Q: What is the target?

A: A LysR substrate-binding domain-containing protein from Gilliamella apicola, possibly just one domain of it. The binder is an 81-residue minibinder.

Q: The target sequence is: MTELESIKLLEGSLQIVFVRLPVDSNLTTQSIFQEMLALAIPENCHKDLSNNLHKILNYYPLYQLDSNTYPCLAEQTELFLQHNQLNAHKIFVQGDMTTLLALVAGGNAVAFIPQSMRQFLPVKVKLLTPEQNNIQWEIVMTWNSKINNDYRDNFIKIVNAHN

The starting binder is: SALRRFLRDKELRVAIRFDEDEDGGLIINVAVFVSRGALRQRSRREYERMSRRALDEIARELGAARMRIEVLADDERATFL

Predicted complex (target, then binder):
Amino acid sequence: MTELESIKLLEGSLQIVFVRLPVDSNLTTQSIFQEMLALAIPENCHKDLSNNLHKILNYYPLYQLDSNTYPCLAEQTELFLQHNQLNAHKIFVQGDMTTLLALVAGGNAVAFIPQSMRQFLPVKVKLLTPEQNNIQWEIVMTWNSKINNDYRDNFIKIVNAHN
Amino acid sequence: SALRRFLRDKELRVAIRFDEDEDGGLIINVAVFVSRGALRQRSRREYERMSRRALDEIARELGAARMRIEVLADDERATFL
């Protein structure tokens, strides 16, 4: 969350922000969702790779979306690679998550995607969820509870009722 | 929910300010911040339509007289704030 958004929330000229953690510790937060990485791989991925991330990333290029368009996914991917001491031949592409899935379905690519995309997988794609050092991130609704605002409080109640 | 799906499917920030019109009617002012890279792939009008679909029922239940949605690049945030 930007410093300007934090200042405006704390002073009361802005009432609610939906943003990725972290936020200023003086703000109140409520979780909207959490997300994790999964590696999309071709369904016919060779048995010899044995779901081994080092072997998979040595065999297949890792396709990534533009970091300016998907900065959260890009940041979490880089942190994951660093934490696990993984090297990848990165190829950057324009598009969205369905672009990545189509490339993986072609049989010669892998890509990190949000785990929640599992409900939209093409037939020729399967997911490998890393067991260790998997990074998760959290999107929150945040506000300053020290400032009274009935519209904000009613908005929050409605958001909660839709869950 | 429509809001949860919208926030999950797009890496964007949403900021909300509540205002009143001359008659005391609730105005919901929404800024949707997207990167310049995202704007090369999808227009501001498309983001506005997606944002409106995500928020229209909430605005209706809140009794809003109006909901204004601005789609802004990250470097335009001061125009809303």
């Amino acid at each position: 969350m930007t410093e300007l958004e934090s200042i405006k929330l704390l002073e009361g000229s802005l009432q609610i922000v939906f943003v990725r953690l972290p936020v200023d510790s003086n703000l109140t937060t409520q979780s909207i969702f959490q997300e994790m990485l999964a590696l999309a791989i071709p369904e016919n991925c060779h048995k010899d790779l044995s779901n081994n991330l080092h072997k998979i990333l040595n065999y297949y290029p890792l396709y990534q979306l533009d970091s300016n368009t998907y900065p959260c996914l890009a940041e979490q991917t880089e942190l994951f690679l660093q934490h696990n001491q993984l090297n990848a031949h990165k190829i950057f592409v324009q598009g969205d998550m369905t672009t990545l899935l189509a490339l993986v379905a072609g049989g010669n690519a892998v890509a990190f995607i949000p785990q929640s995309m599992r409900q939209f997988l093409p037939v020729k794609v399967k997911l490998l969820t890393p067991e260790q050092n998997n990074i998760q991130w959290e999107i929150v609704m945040t506000w300053n509870s020290k400032i009274n605002n009935d519209y904000r409080d009613n908005f929050i109640k409605i958001v909660n009722a839709h869950n | 929910s429509a809001l949860r799906r919208f926030l999950r499917d797009k890496e964007l920030r949403v900021a909300i300010r509540f205002d009143e019109d001359e008659d005391g009617g609730l105005i919901i002012n929404v800024a949707v911040f997207v990167s310049r890279g995202a704007l090369r792939q999808r227009s501001r009008r498309e983001y506005e339509r997606m944002s409106r679909r995500a928020l229209d029922e909430i605005a209706r239940e809140l009794g809003a007289a109006r909901m204004r949605i601005e789609v802004l690049a990250d470097d335009e945030r001061a125009t809303f704030l």

Where do they meet?

A: The binder's first strand pairs with the target strand spanning Q15 to V19. Its first helix lies near target F18, I32 and F33, and its third faces the target helix bearing F155, I158 and H162. Every structure and binding outcome here is computed rather than measured. Substitutions are in the binder, and each variant is compared with the parent, the best design so far.

Q: Does S1N+L3M favour binding or disfavour it?

A: Neither, the prediction suggests. At the binder's tip, N1 replaces side-on contact with target H162 by a hydrogen bond to its backbone. In the first helix, M3 keeps target F18 but loses V159. The starting design remains the parent.

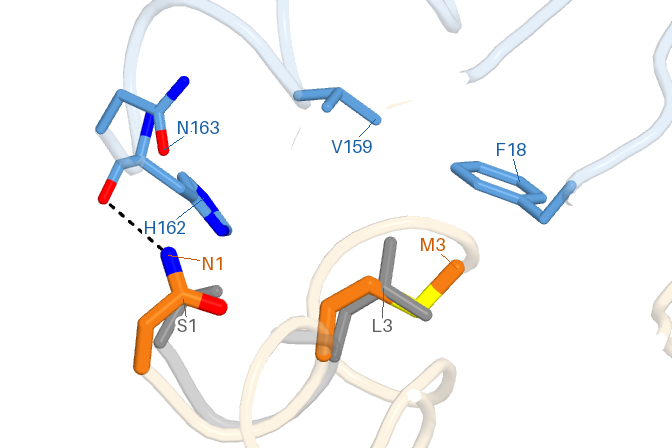
S1N+L3M near target F18, V159 and H162, with old side chains gray, new ones orange and target residues blue. Throughout, dashed lines are the polar contacts of just the one model drawn; the text counts only contacts that most of the models share.

Q: Is R4E+Q41V a weaker or stronger partner for the target?

A: Apparently neither, as modelled. In the first helix, E4 still rests against target I32 and F33 but lacks arginine's hydrogen bonds to the I32 backbone and N163. In the second, V41 loses the bond to target Q94. These bonds seem dispensable.

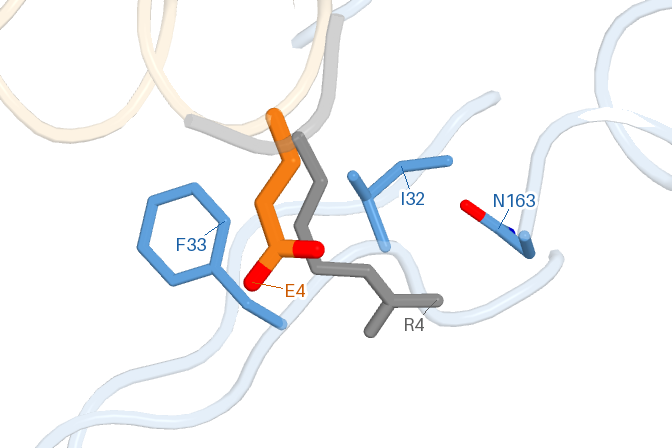
R4E beside target I32, F33 and N163.

Q: L7N+F18Y: good idea or bad idea for binding?

A: Bad idea; predicted binding drops sharply. Binder L7, in the first helix, lies against target F18, which the polar asparagine only grazes. On the binder's first strand, Y18 keeps the backbone bond to target Q15 but loses contact with I16 and F155. Both substitutions bring polar groups to hydrophobic surfaces, a plausible cause, though their shares cannot be separated.

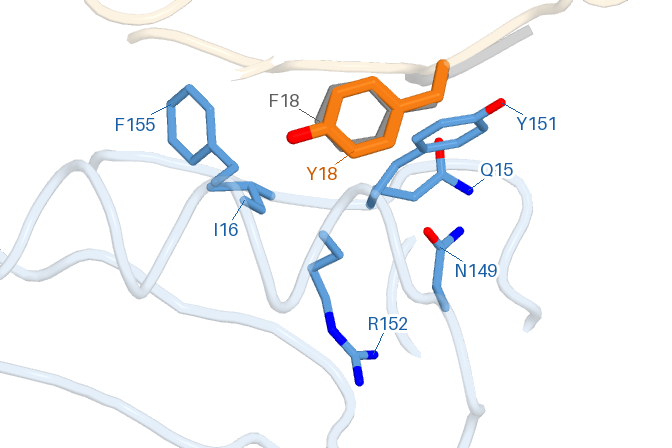
F18Y among target Q15, I16, Y151, R152 and F155.

Q: For I16V, which way does binding move, if at all?

A: No shift is predicted. The shorter valine no longer reaches target F155, but its backbone still pairs with target Q15 and I16. Valine suits strands, and the pairing probably matters more than the missing carbon.

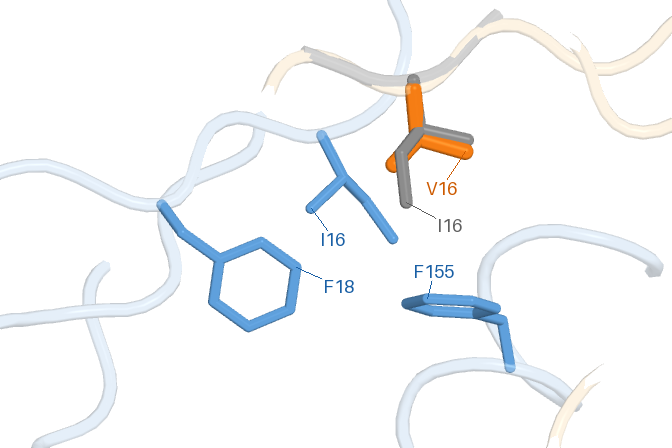
I16V beside target I16, F18 and F155.

Q: Weaker or stronger: the binder with Q41V alone?

A: Neither, by prediction. Valine cannot make glutamine's hydrogen bond to target Q94, and only brushes that residue and T69. This supports the idea that the bond adds little.

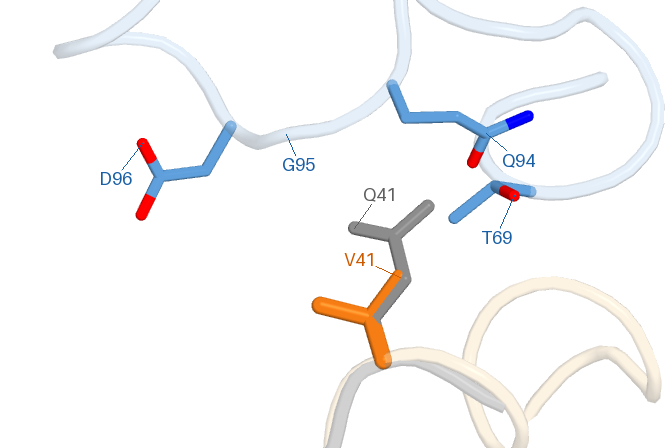
Q41V near target T69 and Q94.

Q: Would R4Q likely compromise the binder's hold?

A: Unlikely; the modelled hold stays about the same. Glutamine retains contact with target I32 and F33 and the bond to the I32 backbone, losing only the bond to N163. A positive charge seems unnecessary here.

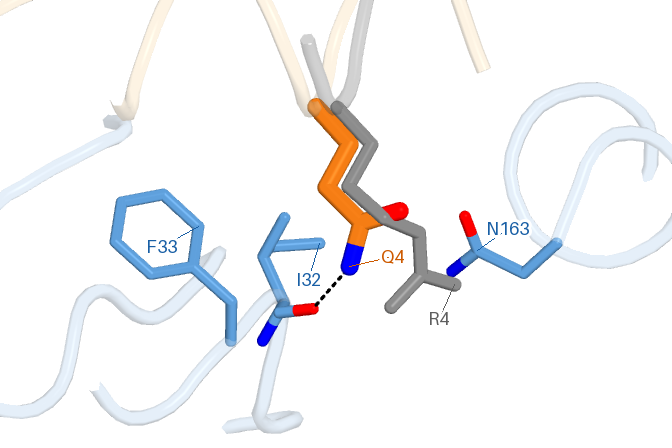
R4Q beside target I32, F33 and N163.

Q: Does E61R favour binding or disfavour it?

A: Neither, in the prediction. In the third helix, arginine, like glutamate, lies along target I158 and H162 and hydrogen-bonds to the histidine. Binder L3 loses target V159, and binder E57 loses H162. Either charge seems acceptable, perhaps because both side chains offer a carbon stem and a polar tip.

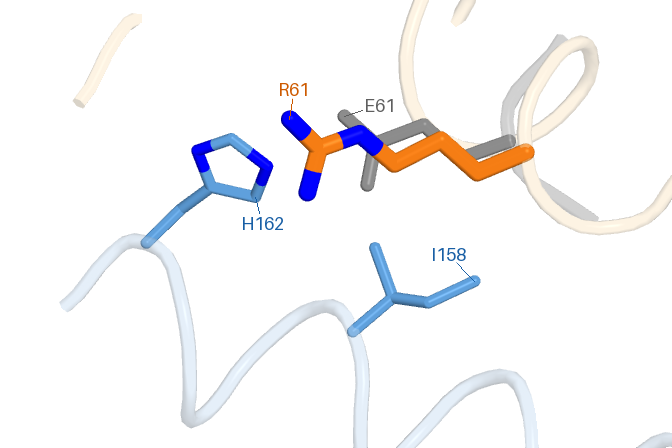
E61R beside target I158 and H162.

Q: Is V14L a weaker or stronger partner?

A: The computed binding is much the same. Both residues pair backbone to backbone with target F18 and touch its side chain, so the larger leucine finds no new partner. Its strand neighbour R13 loses some contact with target E5.

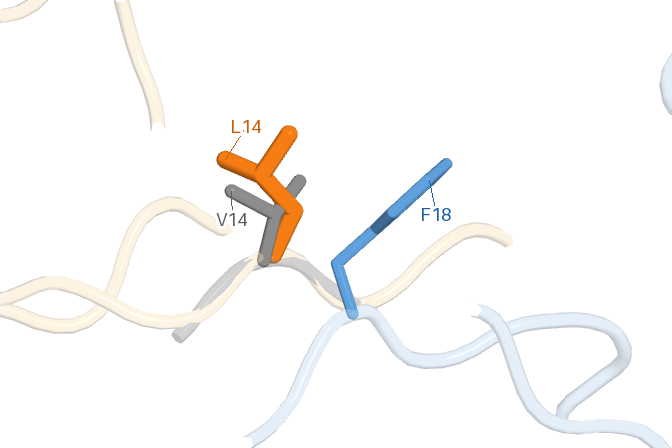
V14L beside target F18.

Q: R4A+L12A: good idea or bad idea?

A: Good idea; predicted affinity rises, and this variant becomes the parent. A4 gives up arginine's hydrogen bonds and only skims target I32 and F33. Loop residue L12 has just a glancing contact with target F18, and A12 has no steady contact. Elsewhere, binder Q41 gains contact and a hydrogen bond with target T69, while binder R13 loses its salt bridge to target E5 and binder L3 loses V159.

These contacts do not readily explain the gain. Smaller side chains may let the binder settle differently, but neither alanine is tested alone.

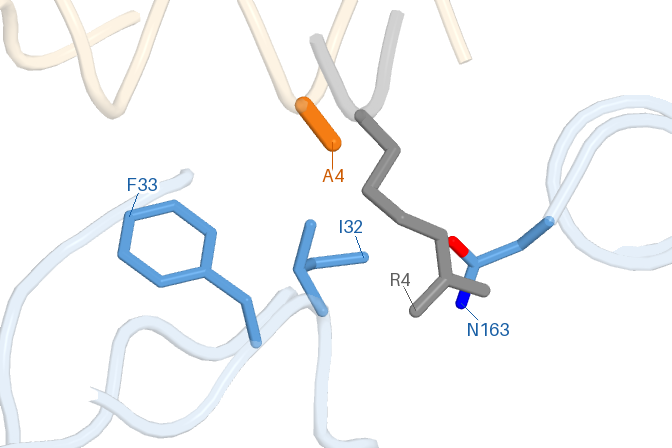
R4A near target I32, F33 and N163.

Q: For L7Y+R17H, which way does binding move, if at all?

A: Downward: predicted binding deteriorates. Y7 keeps target F18 and also reaches I139. On the first strand, R17 lies against target S13 and L14, which the shorter histidine scarcely meets. Binder R13 regains its salt bridge, but binder S1, R77 and L81 lose contacts with target H162, T2 and L4, respectively. Tyrosine's bulk or histidine's short reach could be responsible, and the parent stays.

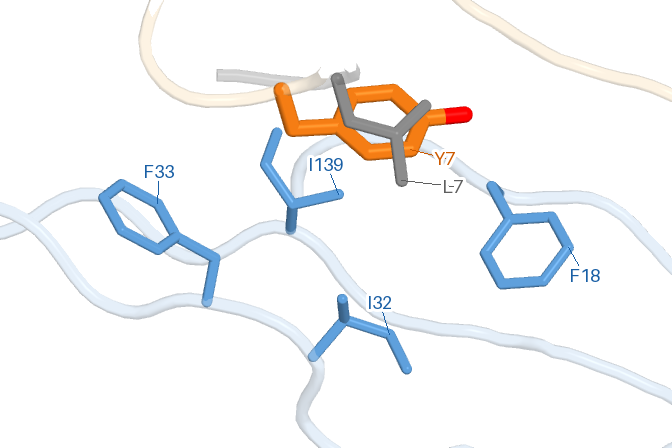
L7Y among target F18, I32, F33 and I139.

Q: Weaker or stronger: the binder with F33H?

A: Stronger, as predicted, so it becomes the parent, carrying both alanines along. Binder position 33, on the second strand, only grazes target E5 before and after. Binder R13 recovers its salt bridge to E5, and binder S35 takes over from G37 in hydrogen-bonding to target T69. Contacts with target T2 and L4 are lost.

A polar histidine may suit the acidic neighbourhood better than phenylalanine. The salt bridge alone is a doubtful explanation, since it also returns in L7Y+R17H.

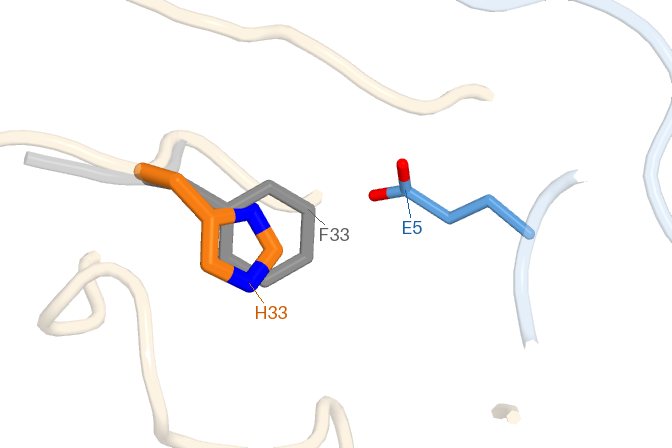
F33H near target E5.

Q: Would E20Q likely compromise the hold?

A: Unlikely; the predicted hold is about the same. On the first strand, glutamine keeps the hydrogen bond to target Y151, though it no longer nestles against that residue. An amide can evidently stand in for the carboxylate.

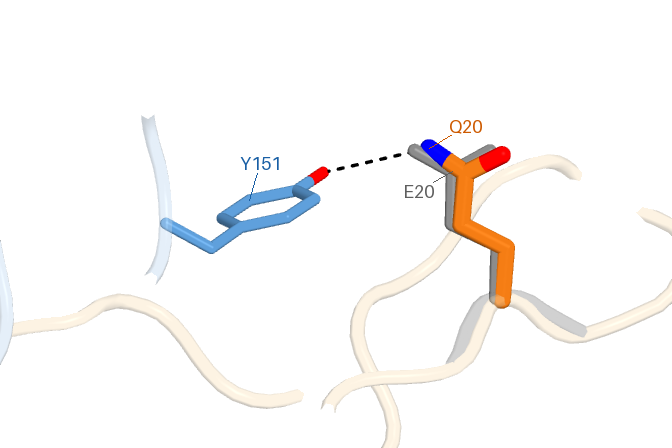
E20Q beside target Y151.

Q: Does D9E favour binding or disfavour it?

A: Neither, the model suggests. This first-helix position has only a slight contact with target Y70, and lengthening the acidic side chain leaves that unchanged.

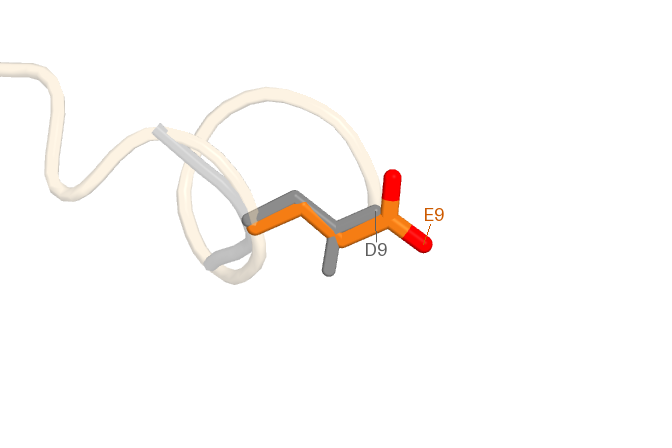
D9E, with no target residue close enough to be drawn.

Q: Is L3F+E11M a weaker or stronger partner?

A: Far weaker, by prediction. F3 touches target F18 as leucine does. In the loop after the first helix, E11 lies against target Y70 and C72 and hydrogen-bonds to the backbones of C72 and L73. Methionine keeps C72 and reaches W137, but loses Y70 and both bonds. Binder R8 also loses its salt bridge to target E35 and its bond to S116.

Losing a carboxylate that can accept backbone hydrogen bonds is a plausible cause, although the bulkier F3 may contribute.

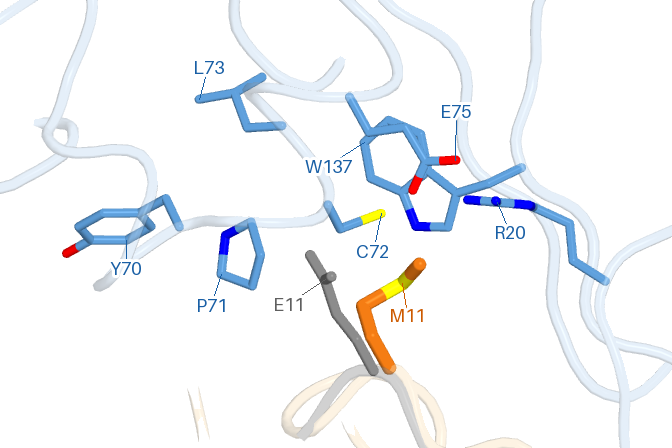
E11M among target Y70, C72, L73 and W137.

Q: A4M+E61S: good idea or bad idea?

A: Neither, really; predicted binding holds steady. M4 restores fuller contact with target I32 and F33. S61 keeps target I158 but drops the bond to H162, and binder S1 loses H162 too. The effects may cancel or both be small, and the parent stays.

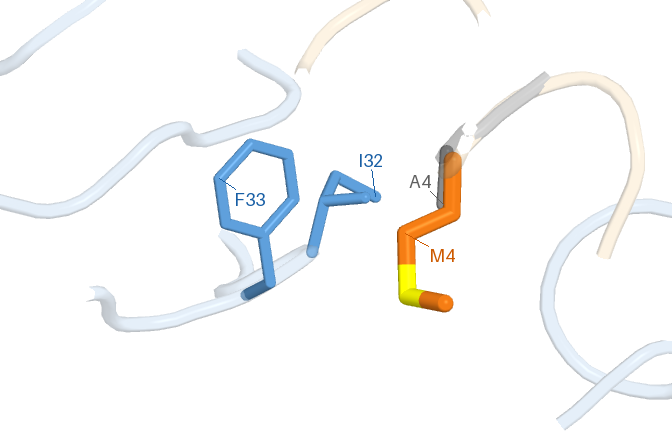
A4M beside target I32 and F33.

Q: Which design is best overall?

A: The one carrying R4A+L12A+F33H. It is predicted to bind far better than the start, with a confidently modelled interface.

Its sequence is: SALARFLRDKEARVAIRFDEDEDGGLIINVAVHVSRGALRQRSRREYERMSRRALDEIARELGAARMRIEVLADDERATFL

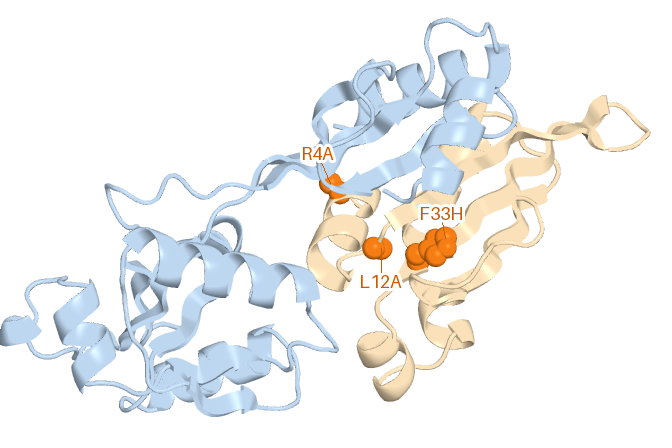
The final complex, with the target pale blue, the binder pale orange and the side chains that differ from the start as orange spheres.

Q: What does this target want from a binder?

A: The predictions favour a strand that pairs with target Q15, I16 and F18 through binder positions 14 and 16, where aliphatic side chains of slightly different sizes serve equally. Hydrophobic residues flank it: binder L3 and L7 against target F18, and binder F18, I58 and L62 around target F155. On the polar side, they favour binder E11 bonding to the backbone of target C72 and L73, with binder R8 reaching target E35 and S116. Binder R17 is worth keeping against target S13.

They also favour the alanine pair at binder positions 4 and 12 and histidine at 33, although none makes much direct contact. Binder positions 4, 9, 20, 41 and 61 tolerate the alternatives tried. The changes to avoid are added polarity at binder 7 and 18, tyrosine at 7 with histidine at 17, and loss of the carboxylate at 11 with extra bulk at 3. Each of those warnings comes from a pair of substitutions, so the blame on any single position is an inference.